Student: The target is a response regulator transcription factor from an unclassified Ideonella, possibly just one domain of it: MSTAVVLAPSILVVDARAAYRTHSACLIRNRWPDARIHEASDAAGALVEAAEGTTDLVLIDLPHEAGLALVQRLRESQPKCHMALLADAPTATQTRQAAAAQVSLFNKPVTGDVIDQVLALVGWDD

The starting design is a minibinder of 86 residues: MSSIAEERVKKYSPRGDEVLKKASREALERIDRALEENPDAEFKKAVLEEDMAIFKFGDGGKDLYFFLIREGDEWRLKEIILLRKR

Structure prediction before any mutation:
């Protein structure tokens, strides 16, 4: 049975807009019903939520500069945490900055396909 | 004749009904079909923002979410998500 046991992933969704946060959470839970999903509306809230335990994945939809700053803070406190940064039509500079920060950048709008790619970062079953 | 979704929403959410009245015919048809396939699902709530609206229905065993996005003066169905309760 141990080979069939999957640890419940802990996922943090960061987005100031409640409807978009709910949409992302629903897409995640549709794929991983046992996921423990936490939500934050900004970087400060995200840091508080992440500090309450080990976080497996953080999905971030904040303004680019704030998102990158959060990535750096989380990498320091949660080194095994996977992170995904969402962007709307990112500039070449913004893309290079995400690459330099070693965070995966995904384009909005958030769809099932985008969420599949994000969840693949963690390496769980499709 | 009103759609099933409009009838069930307007009793509890006039603002939600305003969104549904501006929904595309395709969106309403898909939503109504999903509700016909889940006849015990009752309207639970709407979350309404400038460019996204959520309509949640449920029946104790599952939750059914309709996500709509605004494109100009029309609301289009972004997707339907069914979550089963454990």
């Amino acid at each position: 049975m141990s080979t069939a046991v999957v640890l419940a992933p802990s996922i943090l969704v960061v987005d100031a807009r409640a409807a978009y946060r709910t949409h992302s959470a629903c897409l995640i839970r549709n794929r991983w019903p046992d996921a423990r999903i936490h939500e934050a509306s900004d970087a400060a809230g995200a840091l508080v939520e992440a500090a309450e335990g080990t976080t497996d994945l953080v999905l971030i939809d904040l303004p680019h500069e704030a998102g990158l700053a959060l990535v750096q803070r989380l990498r320091e406190s949660q080194p095994k945490c996977h992170m995904a940064l969402l962007a709307d039509a990112p500039t070449a500079t913004q893309t290079r900055q995400a690459a330099a920060a070693q965070v995966s950048l995904f384009n909005k709008p958030v769809t099932g396909d985008v969420i599949d790619q994000v969840l693949a970062l963690v390496g769980w079953d499709d | 004749m009103s759609s099933i979704a409009e009838e069930r929403v307007k009793k509890y959410s006039p603002r939600g009904d305003e969104v549904l009245k501006k929904a595309s015919r395709e969106a309403l048809e898909r939503i109504d079909r999903a509700l016909e396939e889940n006849p015990d699902a009752e309207f639970k709530k709407a979350v309404l923002e400038e460019d996204m609206a959520i309509f949640k229905f449920g029946d104790g065993g599952k939750d059914l979410y309709f996500f709509l996005i605004r494109e100009g003066d029309e609301w289009r169905l972004k997707e339907i998500i069914l979550l089963r309760k454990r």

How does it sit on the target?

Tutor: All the structures and binding effects we discuss are computed predictions, not experimental measurements. The binder lays its strands against a helical stretch of the target. At one end, binder Val47, Met52 and Ile54 gather around target Ala19, while the loop residues Glu49 and Asp51 make hydrogen bonds nearby. In the middle, binder Phe67, Lys78 and Glu79 meet target His23. Further along, binder Tyr65, Ile81 and Leu83 surround target Cys26, and binder Arg86 forms a salt bridge with target Asp34.

Student: Let's call the best design so far the template, beginning with this one. What does E79Y do?

Tutor: It is predicted to be strongly deleterious. Glu79, on the binder's fourth strand, rests against target His23 and hydrogen-bonds to it. The mutant has no reliable modelled placement, so I can only infer that a bulky ring is a poor substitute for the carboxylate.

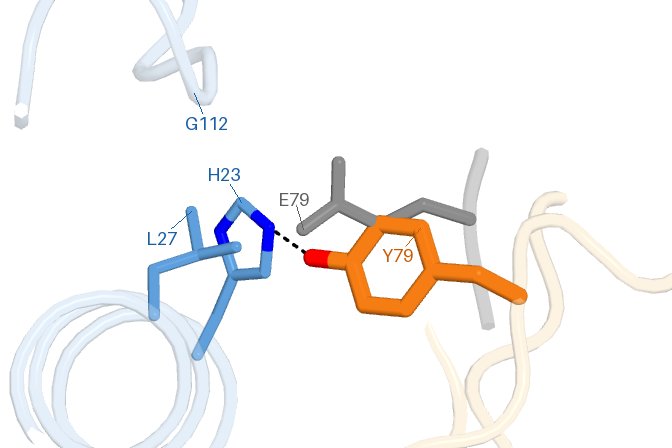
E79Y beside target His23, Leu27 and Gly112, with the old side chain in gray, the new one in orange and target residues in blue. Only one of the repeated predictions is pictured each time, with dashes for its possible hydrogen bonds; some don't hold up in repeat predictions, and the text doesn't count them.

Student: And E79R, at the same position?

Tutor: That is a predicted loss. Arginine still hydrogen-bonds to target His23, but leans on target Leu27 instead of the histidine. A hydrogen bond alone seems insufficient, and the side chain's charge or length may matter too.

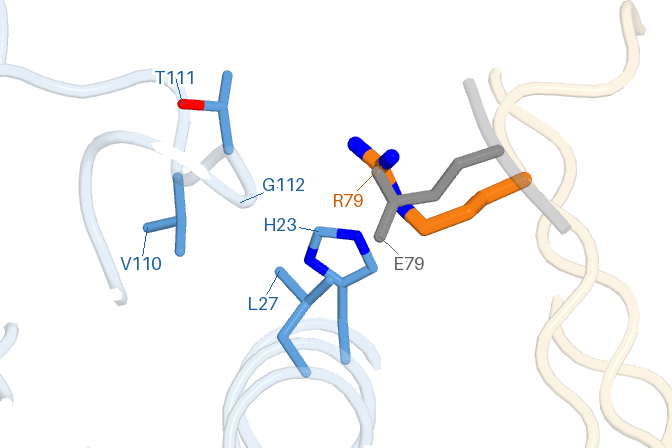
E79R with target His23, Leu27, Val110, Thr111 and Gly112.

Student: What about E49K together with L83I?

Tutor: The pair gives a large predicted loss. In the template, binder Glu49 hydrogen-bonds to the backbone of target Ala18 and Ala19, and Leu83, on the fourth strand, lies against target Cys26, Arg29 and Asn30. The mutant cannot be placed with confidence. Either the charge reversal or the altered branching could be responsible.

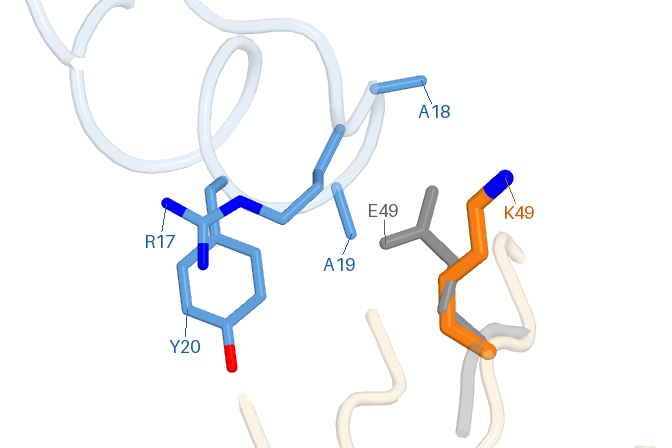
E49K laid onto the earlier design's pose, near target Arg17, Ala18, Ala19 and Tyr20.

Student: How does L82R fare?

Tutor: It is predicted to be neutral, and the template stays. Binder Leu82, on the fourth strand, hydrogen-bonds to target Asn30 through its backbone, whereas arginine only grazes that residue. Neither that bond nor the leucine side chain appears decisive.

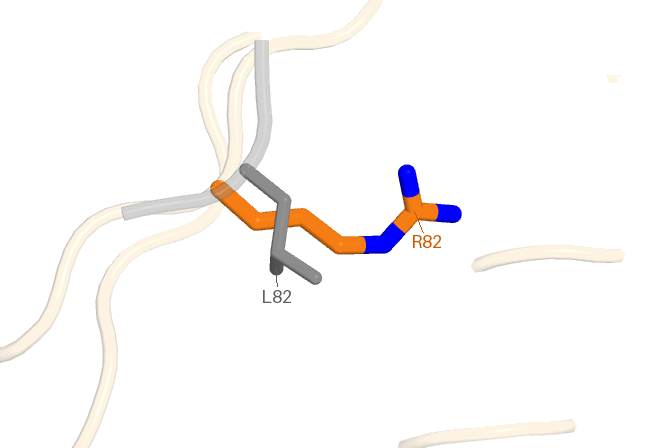
L82R, with no target residue close enough to be drawn.

Student: What happens with E49D?

Tutor: This is a predicted gain, and the mutant becomes the template. Aspartate keeps the hydrogen bonds to the backbone of target Ala18 and Ala19, adds one to the backbone of Tyr20, and touches Arg17. Elsewhere, binder Lys78 leaves target His23. The first turn of a helix exposes backbone NH groups that suit a carboxylate, and the shorter side chain may fit there more comfortably than glutamate.

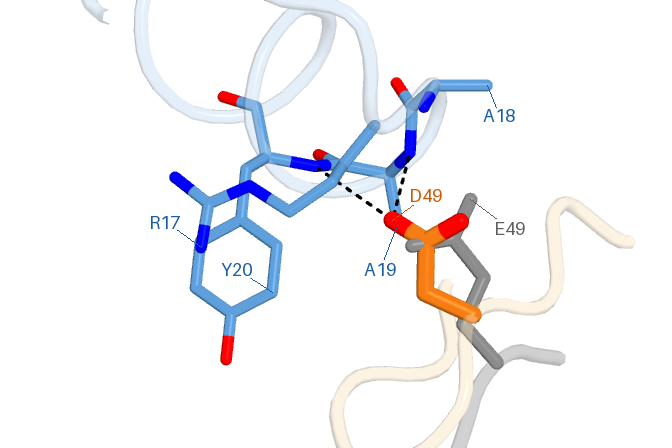
E49D with target Arg17, Ala18, Ala19 and Tyr20.

Student: With Asp49 carried forward, what does L83D do?

Tutor: It is predicted to be highly deleterious. Leucine offers a nonpolar surface to target Cys26, Arg29 and Asn30, and with aspartate no dependable arrangement emerges. A short, charged group probably covers that patch poorly and is costly to remove from water.

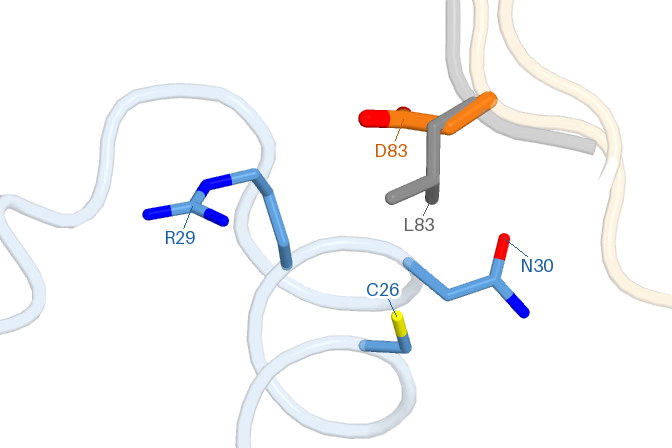
L83D laid onto the earlier design's pose, beside target Cys26, Arg29 and Asn30.

Student: And M52I?

Tutor: The predicted loss is large. Met52, on the binder's second strand, spans target Ala19, Tyr20 and His23, but isoleucine reaches only Tyr20. Binder Asp49 also loses its hydrogen bonds to target Ala18 and Ala19. A shorter side chain that branches near the backbone seems both to cover less and to unsettle the neighboring loop.

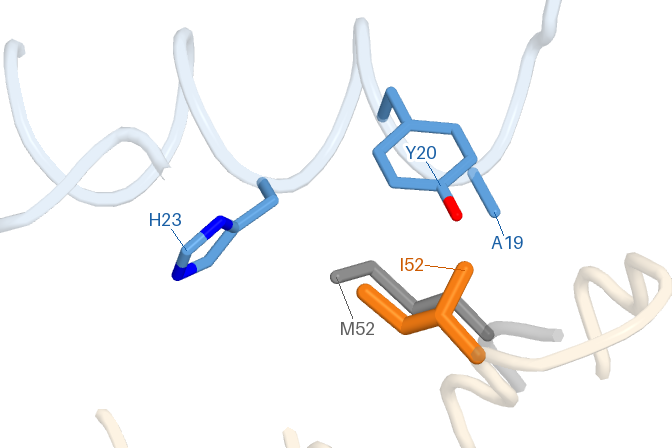
M52I with target Ala19, Tyr20 and His23.

Student: What about E18K in the binder?

Tutor: It is predicted to be neutral and is not kept. This position is on the binder's second helix, where neither glutamate nor lysine makes lasting contact with the target. That likely explains why reversing the charge matters little.

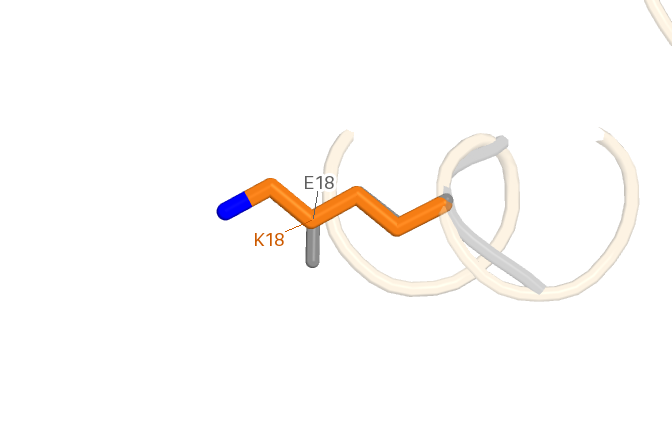
E18K, with no target residue near enough to be shown.

Student: Suppose D49I and E79N come together.

Tutor: They are predicted to be strongly deleterious. Binder Ile49 touches target Ala18 and Ala19, but its side chain cannot make aspartate's hydrogen bonds, and binder Val47 loses contact with both alanines. Asn79 keeps the bond to target His23 without the negative charge. New contacts, such as binder Phe67 with target Thr22, do not compensate. The loss cannot be assigned to either mutation alone.

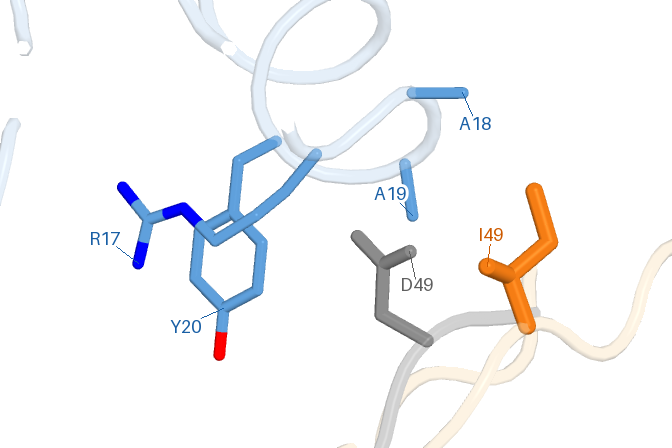
D49I with target Arg17, Ala18, Ala19 and Tyr20.

Student: How does L83W turn out?

Tutor: It brings a large predicted loss. Tryptophan retains leucine's contact with target Arg29 but gives up Cys26 and Asn30. The broad ring apparently cannot settle where leucine does, so a bigger side chain reaches less of the helix.

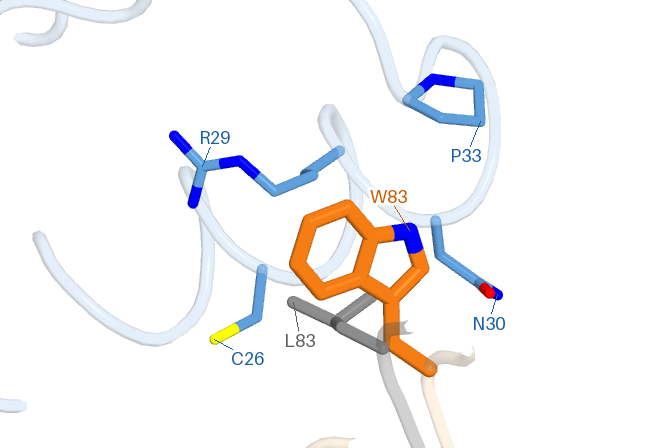
L83W with target Cys26, Arg29, Asn30 and Pro33.

Student: And L83Y?

Tutor: Again the predicted loss is large. Tyrosine lies on target Arg29 and gains a hydrogen bond to the backbone of target Pro33, yet it also abandons Cys26 and Asn30. Leucine's close fit seems to be worth more than the added polar contact.

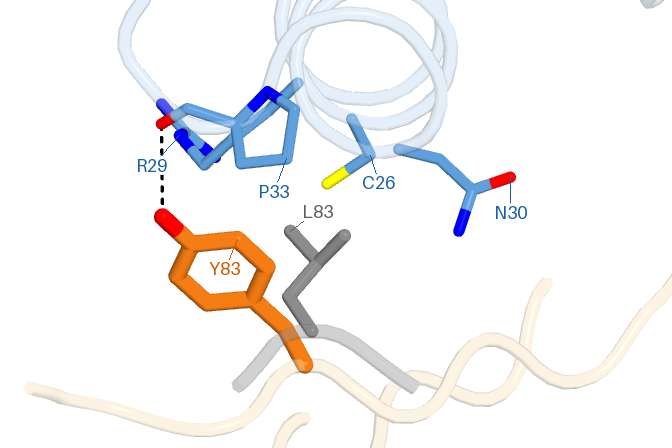
L83Y with target Cys26, Arg29, Asn30 and Pro33.

Student: What do D51K and F67H do together?

Tutor: They are predicted to be deleterious. In the binder's loop, Asp51 touches target Tyr20 and hydrogen-bonds to it, while lysine hardly reaches it. On the third strand, His67 preserves phenylalanine's contacts with target His23 and Cys26 and adds a hydrogen bond to His23. Losing the Tyr20 interaction is a plausible cause, but the more polar ring could also carry a cost.

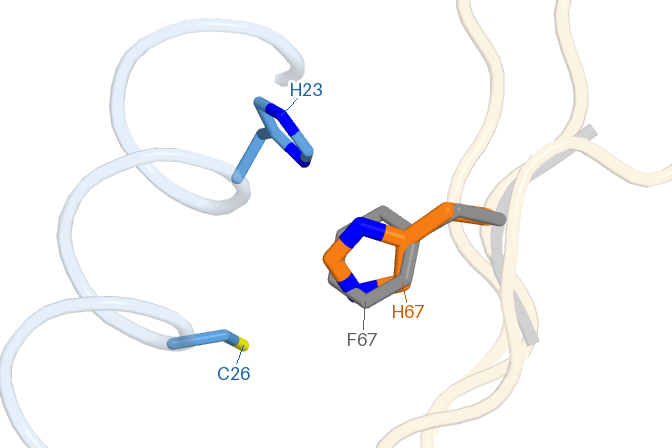
F67H with target His23 and Cys26.

Student: What is the result for Y65Q?

Tutor: A large predicted loss. Tyr65, on the binder's third strand, sits against target Cys26, and the mutant's placement is too uncertain to read contacts from. Flexible, polar glutamine may fail to supply the nonpolar surface that suits this spot.

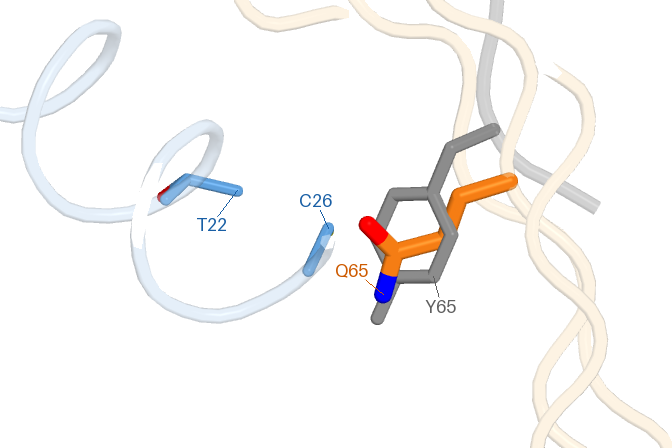
Y65Q with target Thr22 and Cys26.

Student: And E79L?

Tutor: It is predicted to be severely deleterious. Glutamate's hydrogen bond to target His23 disappears, and leucine only brushes His23 and Leu27. It appears to surrender a polar interaction without gaining useful packing in return.

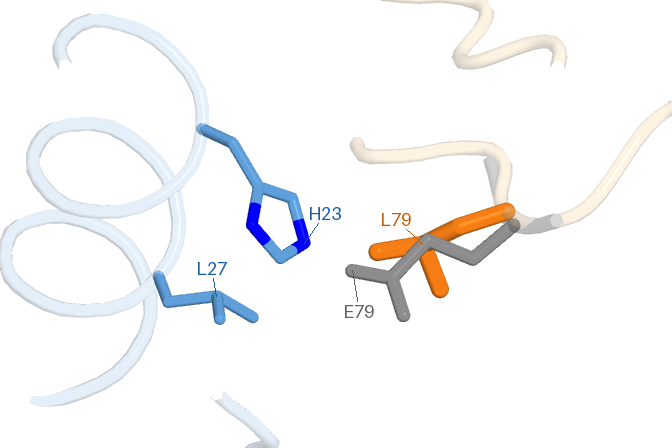
E79L with target His23 and Leu27.

Student: What about M52L with I81T?

Tutor: This combination gives a large predicted loss. Binder Met52 normally covers target Ala19, Tyr20 and His23, and Ile81, on the fourth strand, covers target Cys26, Leu27 and Asn30. There is no trustworthy pose for the mutant. Leucine has less reach than methionine, and threonine is smaller and more polar than isoleucine, but their effects cannot be separated.

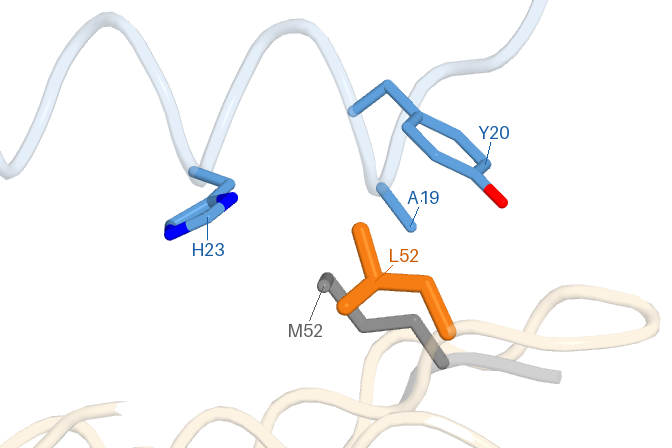
M52L with target Ala19, Tyr20 and His23.

Student: And V47I with E79D?

Tutor: The pair is predicted to be beneficial, and both mutations enter the template. On the binder's first strand, Ile47 keeps valine's contacts with target Ala18 and Ala19 and extends to Thr22. Asp79 retains the negative charge and the hydrogen bond to target His23, and binder Lys78 returns to that histidine. The gain could come from the added packing, the shorter acid, or both.

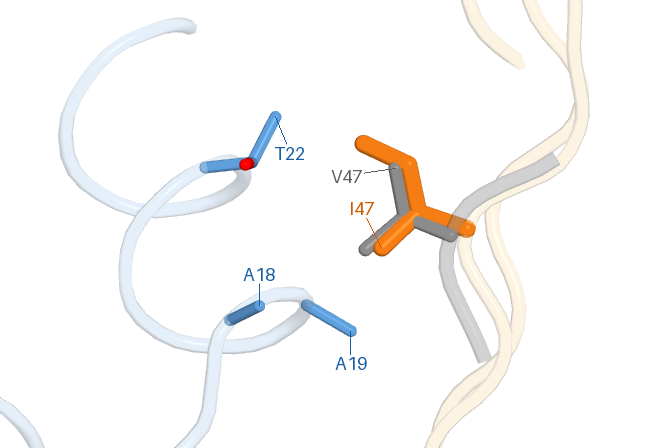
V47I with target Ala18, Ala19 and Thr22.

Student: On that template, what does D49A do?

Tutor: It is predicted to be neutral, so Asp49 stays. Alanine loses the hydrogen bonds to the backbone of target Ala18 and Ala19 and the contact with Arg17, and only skims Ala19. Binder Ile47 loses its target contacts as well. The contacts do not explain why this costs so little, and the result warns against treating those hydrogen bonds as essential.

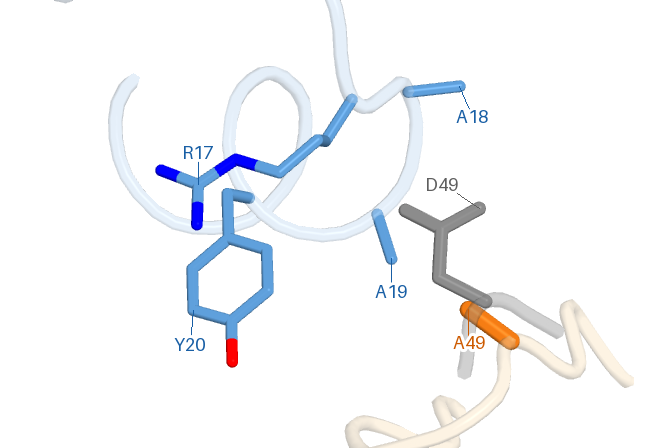
D49A with target Arg17, Ala18, Ala19 and Tyr20.

Student: How does I54A fare?

Tutor: It yields a predicted gain and joins the template. Ile54, on the binder's second strand, touches target Ala19 and Thr22, whereas alanine scarcely meets Ala19. However, binder Asp49 now rests on target Tyr20 and hydrogen-bonds to its backbone, and binder Tyr65 reaches target Thr22. Removing bulk may let the surrounding residues settle against the helix.

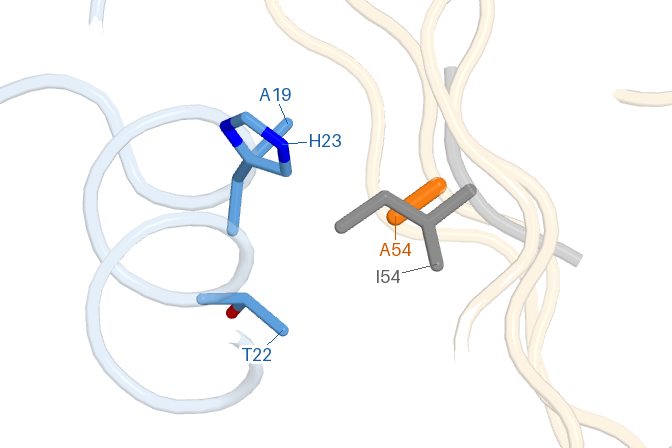
I54A with target Ala19, Thr22 and His23.

Student: What about Y65V?

Tutor: The prediction is neutral, and the template keeps Tyr65. Valine holds the contact with target Cys26 but not Thr22. Binder Met52 also leaves target His23, and binder Asp49 shifts some packing from target Tyr20 to Ala18. Set beside Y65Q, this suggests that nonpolar character matters more here than the ring, although the two mutants come from different templates.

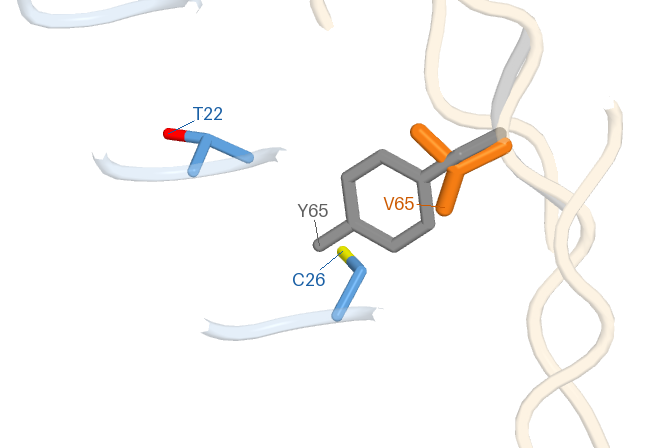
Y65V with target Thr22 and Cys26.

Student: Which design comes out best overall?

Tutor: The one carrying V47I, E49D, I54A and E79D. It shows a large predicted gain over the start, and its interface is modelled with confidence. Its sequence is: MSSIAEERVKKYSPRGDEVLKKASREALERIDRALEENPDAEFKKAILDEDMAAFKFGDGGKDLYFFLIREGDEWRLKDIILLRKR

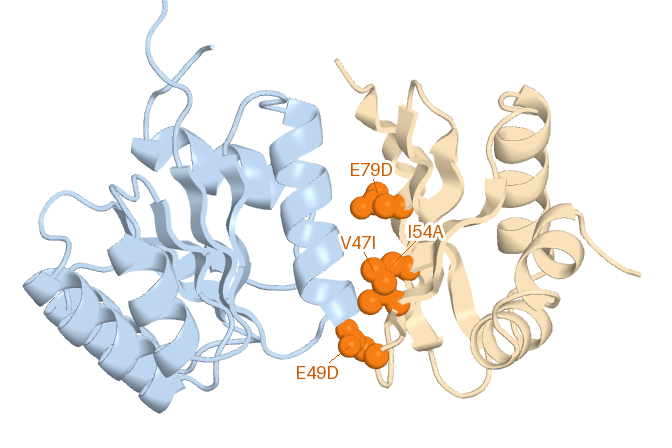
The whole final complex, with the target in pale blue, the binder in pale orange and the side chains that differ from the start as orange spheres.

Student: So what does this target want from a binder?

Tutor: The predictions favor a closely fitted nonpolar surface along the target helix, bordered by short acidic side chains. The clearest preferences are for long, flexible Met52 across target Ala19, Tyr20 and His23, and for Leu83 against target Cys26, Arg29 and Asn30. Binder position 65 accepts tyrosine or valine beside target Cys26, and position 54 does better with small alanine than with isoleucine. Binder Ile47, Phe67 and Ile81 complete the surface, though no mutant isolates their contributions.

Among the binder's polar positions, the predictions favor an acid at 79, facing target His23. At 49, by the start of the target helix, they prefer aspartate to glutamate, although alanine is tolerated in a later template. Binder Asp51 is reasonable to keep for its hydrogen bond to target Tyr20, with support only from a paired mutation.

They argue against aspartate or large aromatic rings at binder position 83, isoleucine at 52, glutamine at 65, and tyrosine, leucine or arginine at 79. An extra hydrogen bond or a larger side chain is not expected to help if it costs the close fit along the helix.